The binder covers a mostly helical surface on its target, a nucleotidyltransferase from Bacillaceae. Part of that surface is a helix near the start of the target chain, and part is a later stretch of helix and loop bearing tryptophans and arginines.

The target sequence: MRDAPELKRIREEAKQVLLEGPDLWSESVIREKRYFITDLLEDFIGCSSRDEGIFIAGSLAERTGDFILRTNKCWSGSSKWLLRALKRHDPTIAGQFSDAFDRYYRNGEKESVIQLVDEAMVPHGGRLFEGFSIGKDT

The starting design, a 65-residue minibinder: SILRALEEVFVEKRGDEEATVQIARVFQELEGVDESDEEAVEEVIRRIVSPAYFRLIIEAARRNQ

The two are predicted to dock like this:
């Protein structure tokens, strides 16, 4: 029979892991993420194909959500867990996500997505177009 | 039991960020679930963790029987 205090400690540890959050990304990781998000955003802005835009938007949602969460010491997630994590972090940002991507998927409106992605990066220097090489970041 | 296997995999996977978070979310979602109902516990696990971690937990449960 399992010891009740041991079970309680495991459950409390799990709760503490979720509350504590992940280690913060290094500055070099943040620069790498800004570069790849900027690249996706430029593809999205310049995209004339709705079908391609739908796939790019999916990638933007995931990467931007991860960026916001990890730069604020929050666990990310996939699918519904990404939305849940965003809501837990900042319900206003989560609402902006749902609204921006719903506007794009329903109506092809890009501006709210562009603005959301830009605003996520502003505290960390904004878009990063140049001066970054993958694997050479010292 | 499947619940014991879940606990063992959680302890074993300390340091693995993805496994730890997914299993911790299972524990959170088990609040309010009848833990003696093995099928209910299994369904919560299946719904939350990746297929790879689900197989790992099921295999651990079989070894403990």
């Amino acid at each position: 029979m399992r010891d009740a205090p041991e079970l309680k400690r495991i459950r409390e540890e799990a709760k503490q892991v979720l509350l504590e959050g992940p280690d913060l990304w290094s500055e070099s990781v943040i620069r790498e993420k800004r570069y790849f998000i900027t690249d996706l955003l430029e593809d999205f802005i310049g995209c004339s194909s709705r079908d391609e835009g739908i796939f790019i938007a999916g990638s933007l949602a995931e990467r931007t959500g991860d960026f916001i969460l990890r730069t604020n010491k929050c666990w990310s997630g996939s699918s519904k867990w990404l939305l849940r994590a965003l809501k837990r972090h900042d319900p206003t940002i989560a609402g902006q996500f749902s609204d921006a991507f719903d506007r794009y998927y329903r109506n092809g409106e890009k501006e709210s997505v562009i603005q959301l992605v830009d605003e996520a990066m502003v505290p960390h220097g904004g878009r990063l177009f140049e001066g970054f090489s993958i694997g050479k970041d010292t | 039991s499947i619940l014991r296997a879940l606990e063992e995999v959680f302890v074993e996977k300390r340091g693995d960020e993805e496994a730890t978070v997914q299993i911790a979310r299972v524990f959170q979602e088990l609040e309010g679930v009848d833990e003696s109902d093995e099928e209910a516990v299994e369904e919560v696990i299946r719904r939350i963790v990746s297929p790879a971690y689900f197989r790992l937990i099921i295999e651990a449960a079989r070894r403990n029987q």

All structures and binding outcomes here come from computer prediction, not from measurement. Each variant is built on the working design, the best so far, and compared with it. Mutations are always in the binder.

Problem: Binder F10, in helix 1, rests against target I10, E13 and A14. What does F10->I do?

Solution: It is predicted to be very harmful, and no reliable binding pose emerges. A short, branched side chain probably cannot cover this patch of helix as a flat ring does.

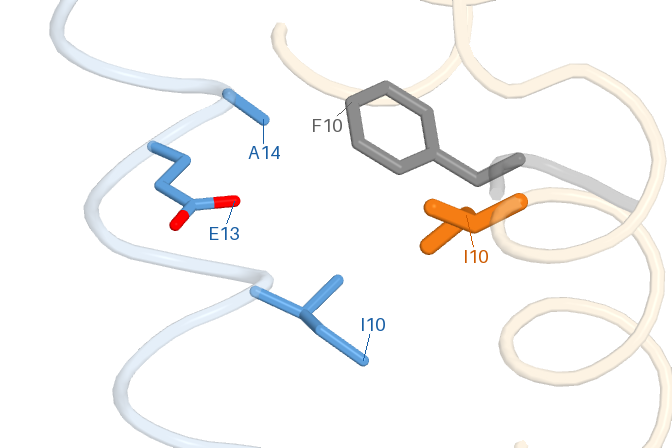
F10->I near target I10, E13 and A14, with the old side chain gray, the new one orange and the target's residues blue. Throughout, dashed lines are the polar contacts of just the one model drawn; some don't hold up in repeat predictions, and the text doesn't count them.

Problem: Binder E17, in helix 2, forms a salt bridge with target R70 and touches target W75. How does E17->F fare?

Solution: It comes out far behind in the prediction, with the binder's placement uncertain. A bulky, uncharged ring may be a poor fit beside the target's arginine.

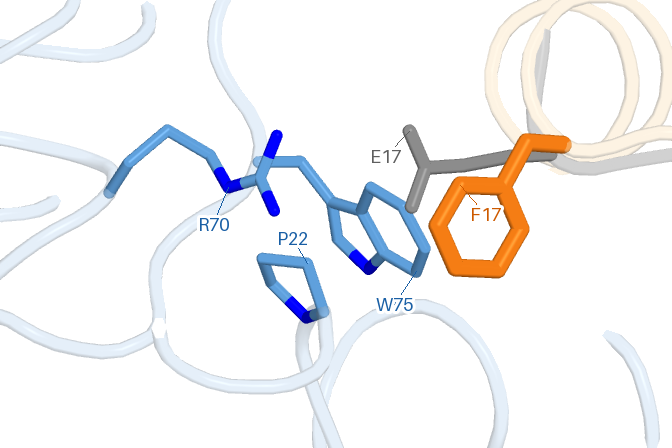
E17->F with target P22, R70 and W75.

Problem: Binder V11, in helix 1, contacts target I10. What follows from V11->I?

Solution: The mutation is predicted to be harmless but brings no gain. Isoleucine meets the same target residue, and its extra carbon seems to add little.

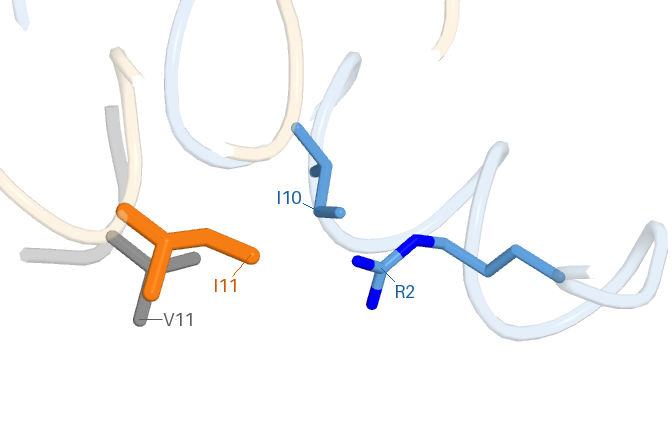
V11->I with target R2 and I10.

Problem: Binder R14, in a loop, pairs with target E13, while binder V21, in helix 2, touches target W75. What happens with R14->I/V21->L?

Solution: Predicted affinity is much lower, and the binder finds no convincing pose. Losing the salt bridge or crowding the tryptophan could be responsible, but this variant cannot separate the two.

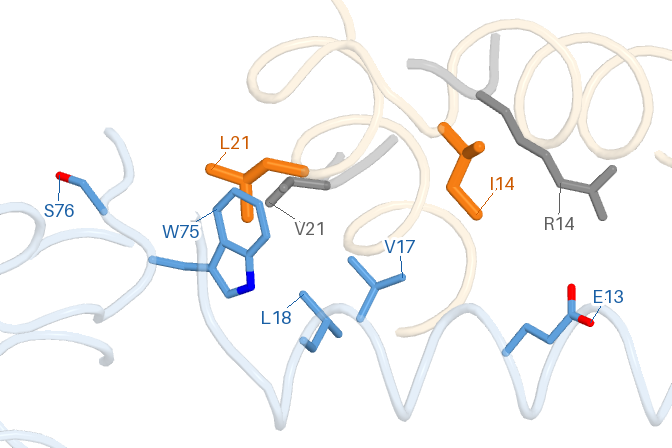
R14->I/V21->L with target E13, V17, L18, W75 and S76.

Problem: Binder F10 spans target I10, E13 and A14. How does F10->Y compare?

Solution: The prediction is about level, so phenylalanine stays. Tyrosine keeps the contacts with target I10 and A14 and hydrogen-bonds to E13, while binder T20 loses touch with target V17. Set beside the isoleucine variant, this suggests that the ring is what matters.

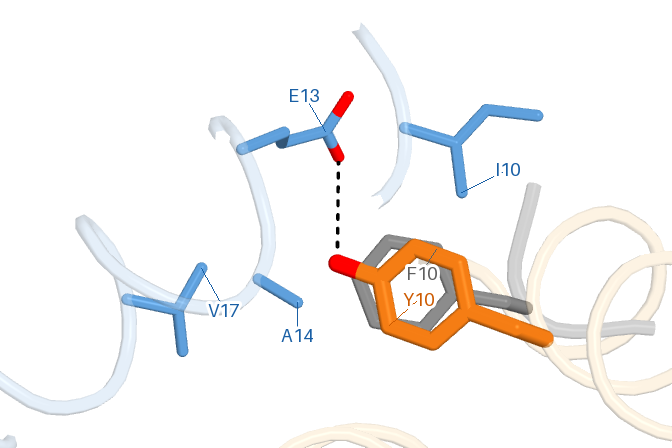
F10->Y with target I10, E13, A14 and V17.

Problem: Binder E7, in helix 1, lies against target L7 and I10, and binder E17 meets target R70 and W75. What does E7->Y/E17->Y do?

Solution: The pair is predicted to be very harmful and yields no dependable pose. A second aromatic residue at position 17 fits the idea that rings are unwelcome there, though either mutation could be the cause.

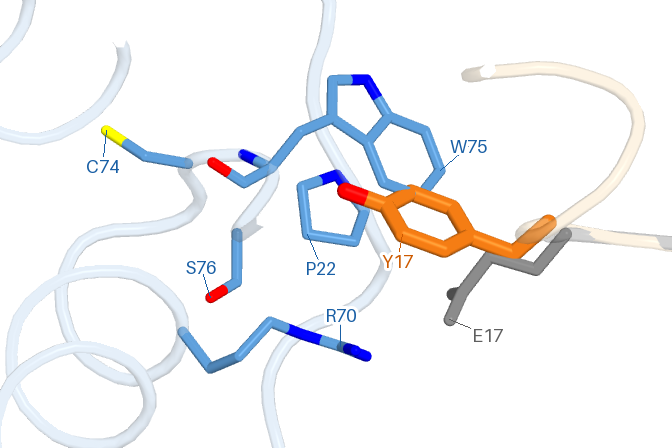
E17->Y, with the variant laid onto the earlier design's pose, near target R70, W75 and S76.

Problem: Binder R47, in helix 3, sits close to target K80. What is the effect of R47->D?

Solution: It is predicted to be helpful and joins the working design. Aspartate forms a salt bridge with target K80. The likely benefit is that repulsion between two positive side chains becomes attraction.

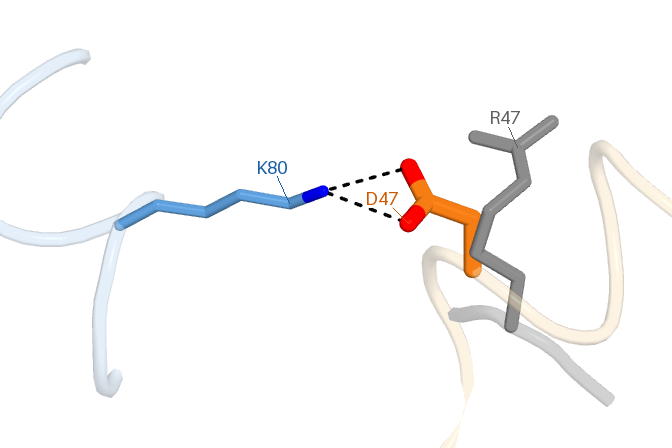
R47->D with target K80.

Problem: Two binder loop residues make salt bridges, R14 with target E13 and E35 with target R11. How does R14->E/E35->Q fare?

Solution: It comes out behind in the prediction. Binder E14 now puts a negative charge beside target E13, and binder Q35 only grazes target R11. Both charge pairs are gone, which plausibly explains the decline, though each one's share is unknown.

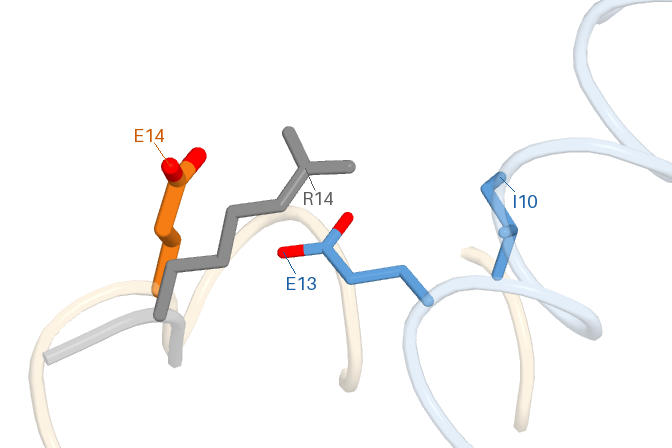
R14->E with target I10 and E13.

Problem: In the working design, binder E7 touches target L7 and I10 and also forms a salt bridge with target R11. What about E7->L?

Solution: Predicted affinity falls sharply. Leucine touches all three target residues without the salt bridge, and binder F27 loses contact with target I10. Its branched bulk may disturb the surrounding fit, so a hydrophobic neighborhood does not guarantee that a large hydrophobic residue suits it.

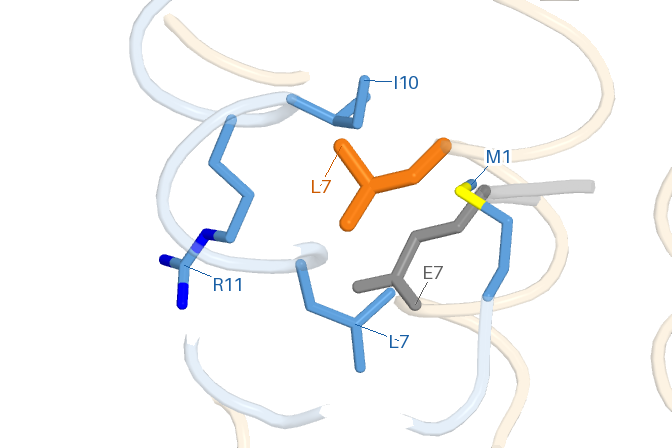
E7->L with target L7, I10 and R11.

Problem: Binder E17 pairs with target R70 and leans on target W75. What does E17->D change?

Solution: It is predicted to be harmless, with no gain to carry forward. Aspartate keeps the W75 contact but loses the salt bridge. Binder R14 settles against target E13, while binder T20 and F27 lose contact with target V17 and I10, respectively. The bridge to R70 thus looks dispensable, and the aromatic variants may have suffered more from bulk or lost polarity.

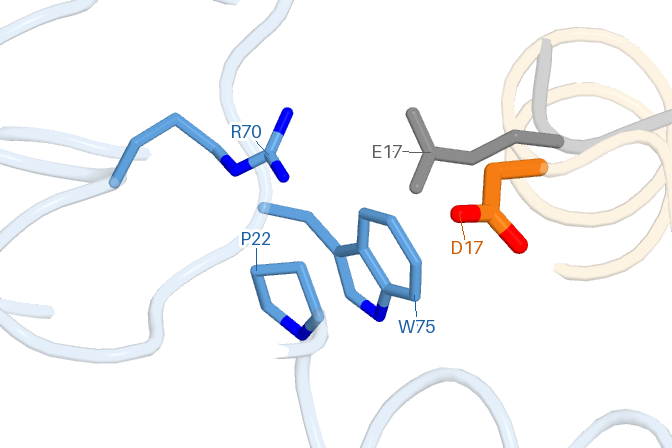
E17->D with target P22, R70 and W75.

Problem: Binder L3, in helix 1, only brushes target R11. How does L3->V compare?

Solution: Predicted affinity is essentially unchanged, and leucine stays. Valine is just as loosely engaged with target R11, so there is probably little at stake.

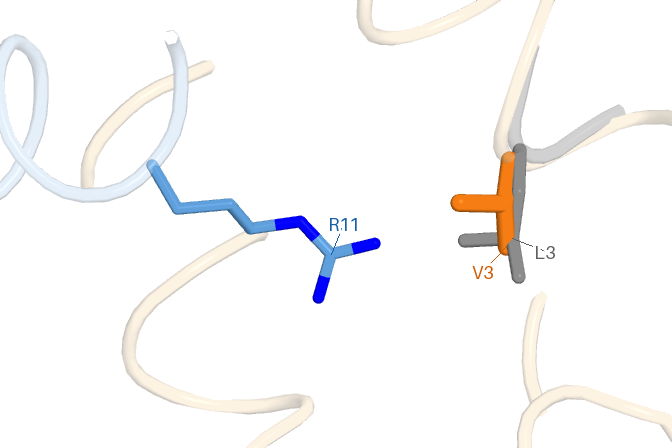
L3->V with target R11.

Problem: Binder R25, in helix 2, touches target L18 and W81, hydrogen-bonds to the backbone of target S76, and lies near target R88. Binder A52, in helix 4, has no lasting target contact. What does R25->Y/A52->R do?

Solution: The variant comes out ahead in the prediction, and both mutations enter the working design. Binder Y25 lies against target L18 and R88, while binder R52 makes no stable contact. Binder D47 and I48 gain backbone hydrogen bonds to target R84 and W81, respectively, and binder S50 reaches W81. Binder E29 and I48 lose their packing against W81, and the bridge from binder D47 to target K80 disappears.

Replacing a repelling charge with a ring that can lie along arginine is a plausible explanation, but neither mutation is tested alone.

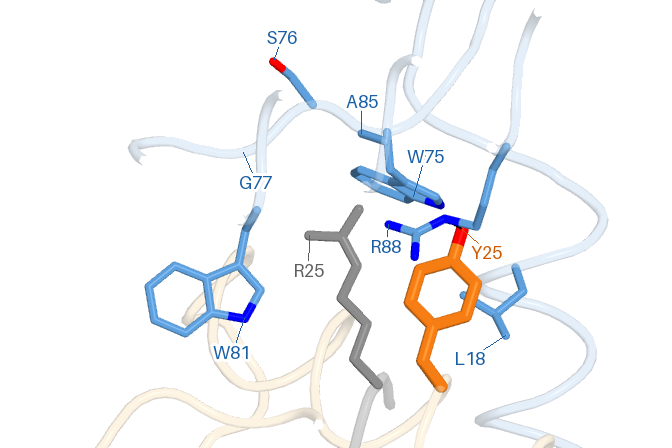
R25->Y with target L18, S76, W81 and R88.

Problem: Binder R46, in helix 3, has no consistent contact with the target. What follows from R46->K?

Solution: The prediction hardly moves, and arginine is retained. Lysine also makes no lasting contact and keeps the charge, so the interface probably sees little difference.

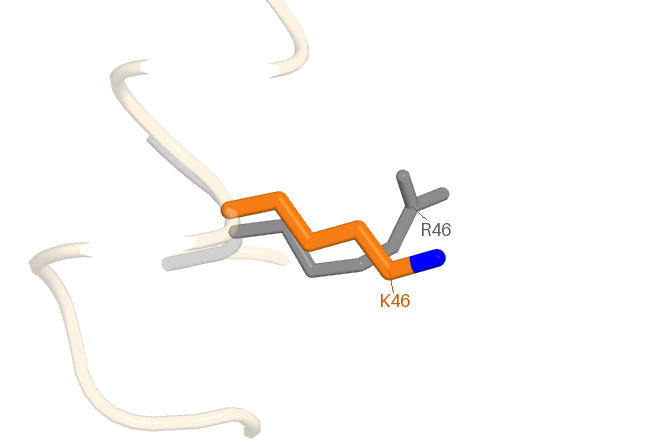
R46->K, with no target residue close enough to be drawn.

Problem: Binder Q22, in helix 2, now rests against target W81. How does Q22->W fare?

Solution: It is predicted to be very harmful. The new tryptophan still touches target W81, but binder E7 and F27 lose target I10, and binder T20 loses target V17. The large ring may shift the binder and loosen its hold on the target's early helix.

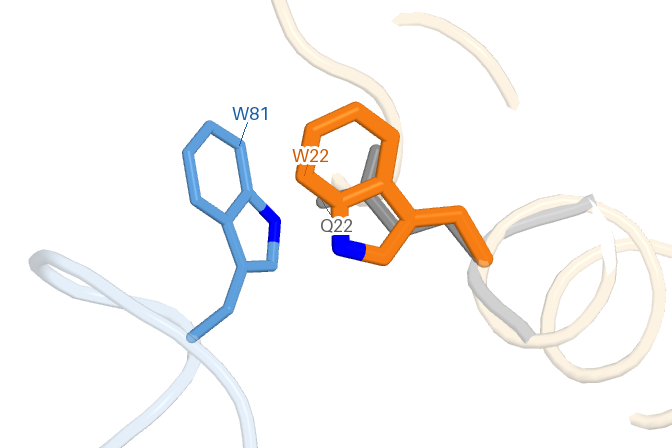
Q22->W with target W81.

Problem: Binder E7 contacts target I10 and pairs with target R11. What does E7->A do?

Solution: Predicted affinity is higher, and the mutation joins the working design. Alanine keeps the I10 contact despite giving up the salt bridge, and binder L3 now reaches target L7. A small side chain may let the helices settle together. That would also fit the poor leucine result, which the lost bridge alone cannot explain.

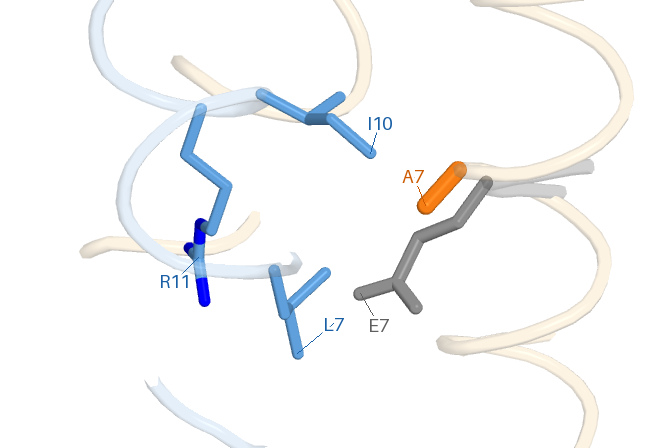
E7->A with target L7, I10 and R11.

Problem: Binder F10 covers target I10, E13 and A14, and binder A24, in helix 2, sits against target A14 and L18. What happens with F10->Y/A24->I?

Solution: The variant comes out far behind in the prediction. Binder Y10 again hydrogen-bonds to target E13. Binder I24 adds target V17 to its contacts, while binder T20 loses it. Since F10->Y alone was tolerated in an earlier design, crowding at position 24 is the likelier cause, though A24->I is not tested alone.

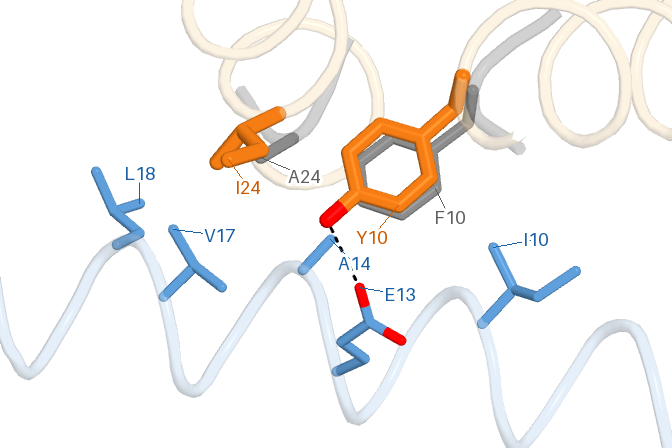
F10->Y/A24->I with target I10, E13, A14, V17 and L18.

The best design overall carries E7->A/R25->Y/R47->D/A52->R. It comes out far ahead of the starting design in the prediction, and its interface is modelled with confidence.

Its sequence: SILRALAEVFVEKRGDEEATVQIAYVFQELEGVDESDEEAVEEVIRDIVSPRYFRLIIEAARRNQ

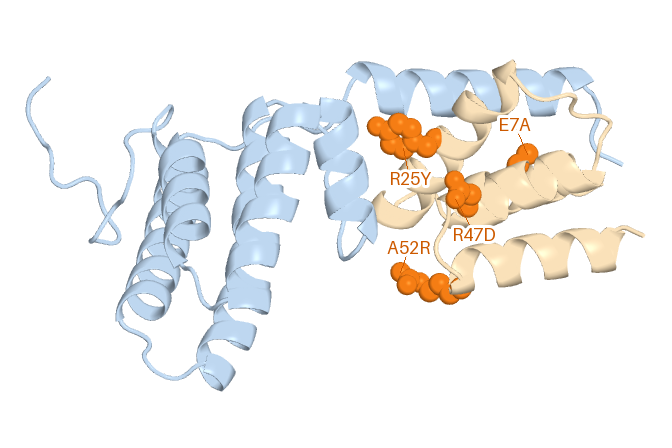
The final complex, with the target pale blue, the binder pale orange and the side chains that differ from the start as orange spheres.

The predictions favor a binder that fits closely along target I10, A14, V17 and L18. That means an aromatic ring at binder position 10, alanine at 7, valine or isoleucine at 11, and probably a small residue at 24, with binder T20, F27 and Q28 completing the surface. Around target W75 and W81, they favor an acidic residue at binder 17 and glutamine over tryptophan at 22, with valine retained at 21.

Near the target's positive K80, R84 and R88, the predictions favor aspartate at binder 47, which ends up paired with R84, and probably tyrosine at 25. They also support keeping binder R14 and E35 opposite target E13 and R11, although these were only changed alongside other mutations. What they disfavor is like charges facing each other, isoleucine in place of the ring at binder 10, and bulky hydrophobic side chains at 7, 17 and 22.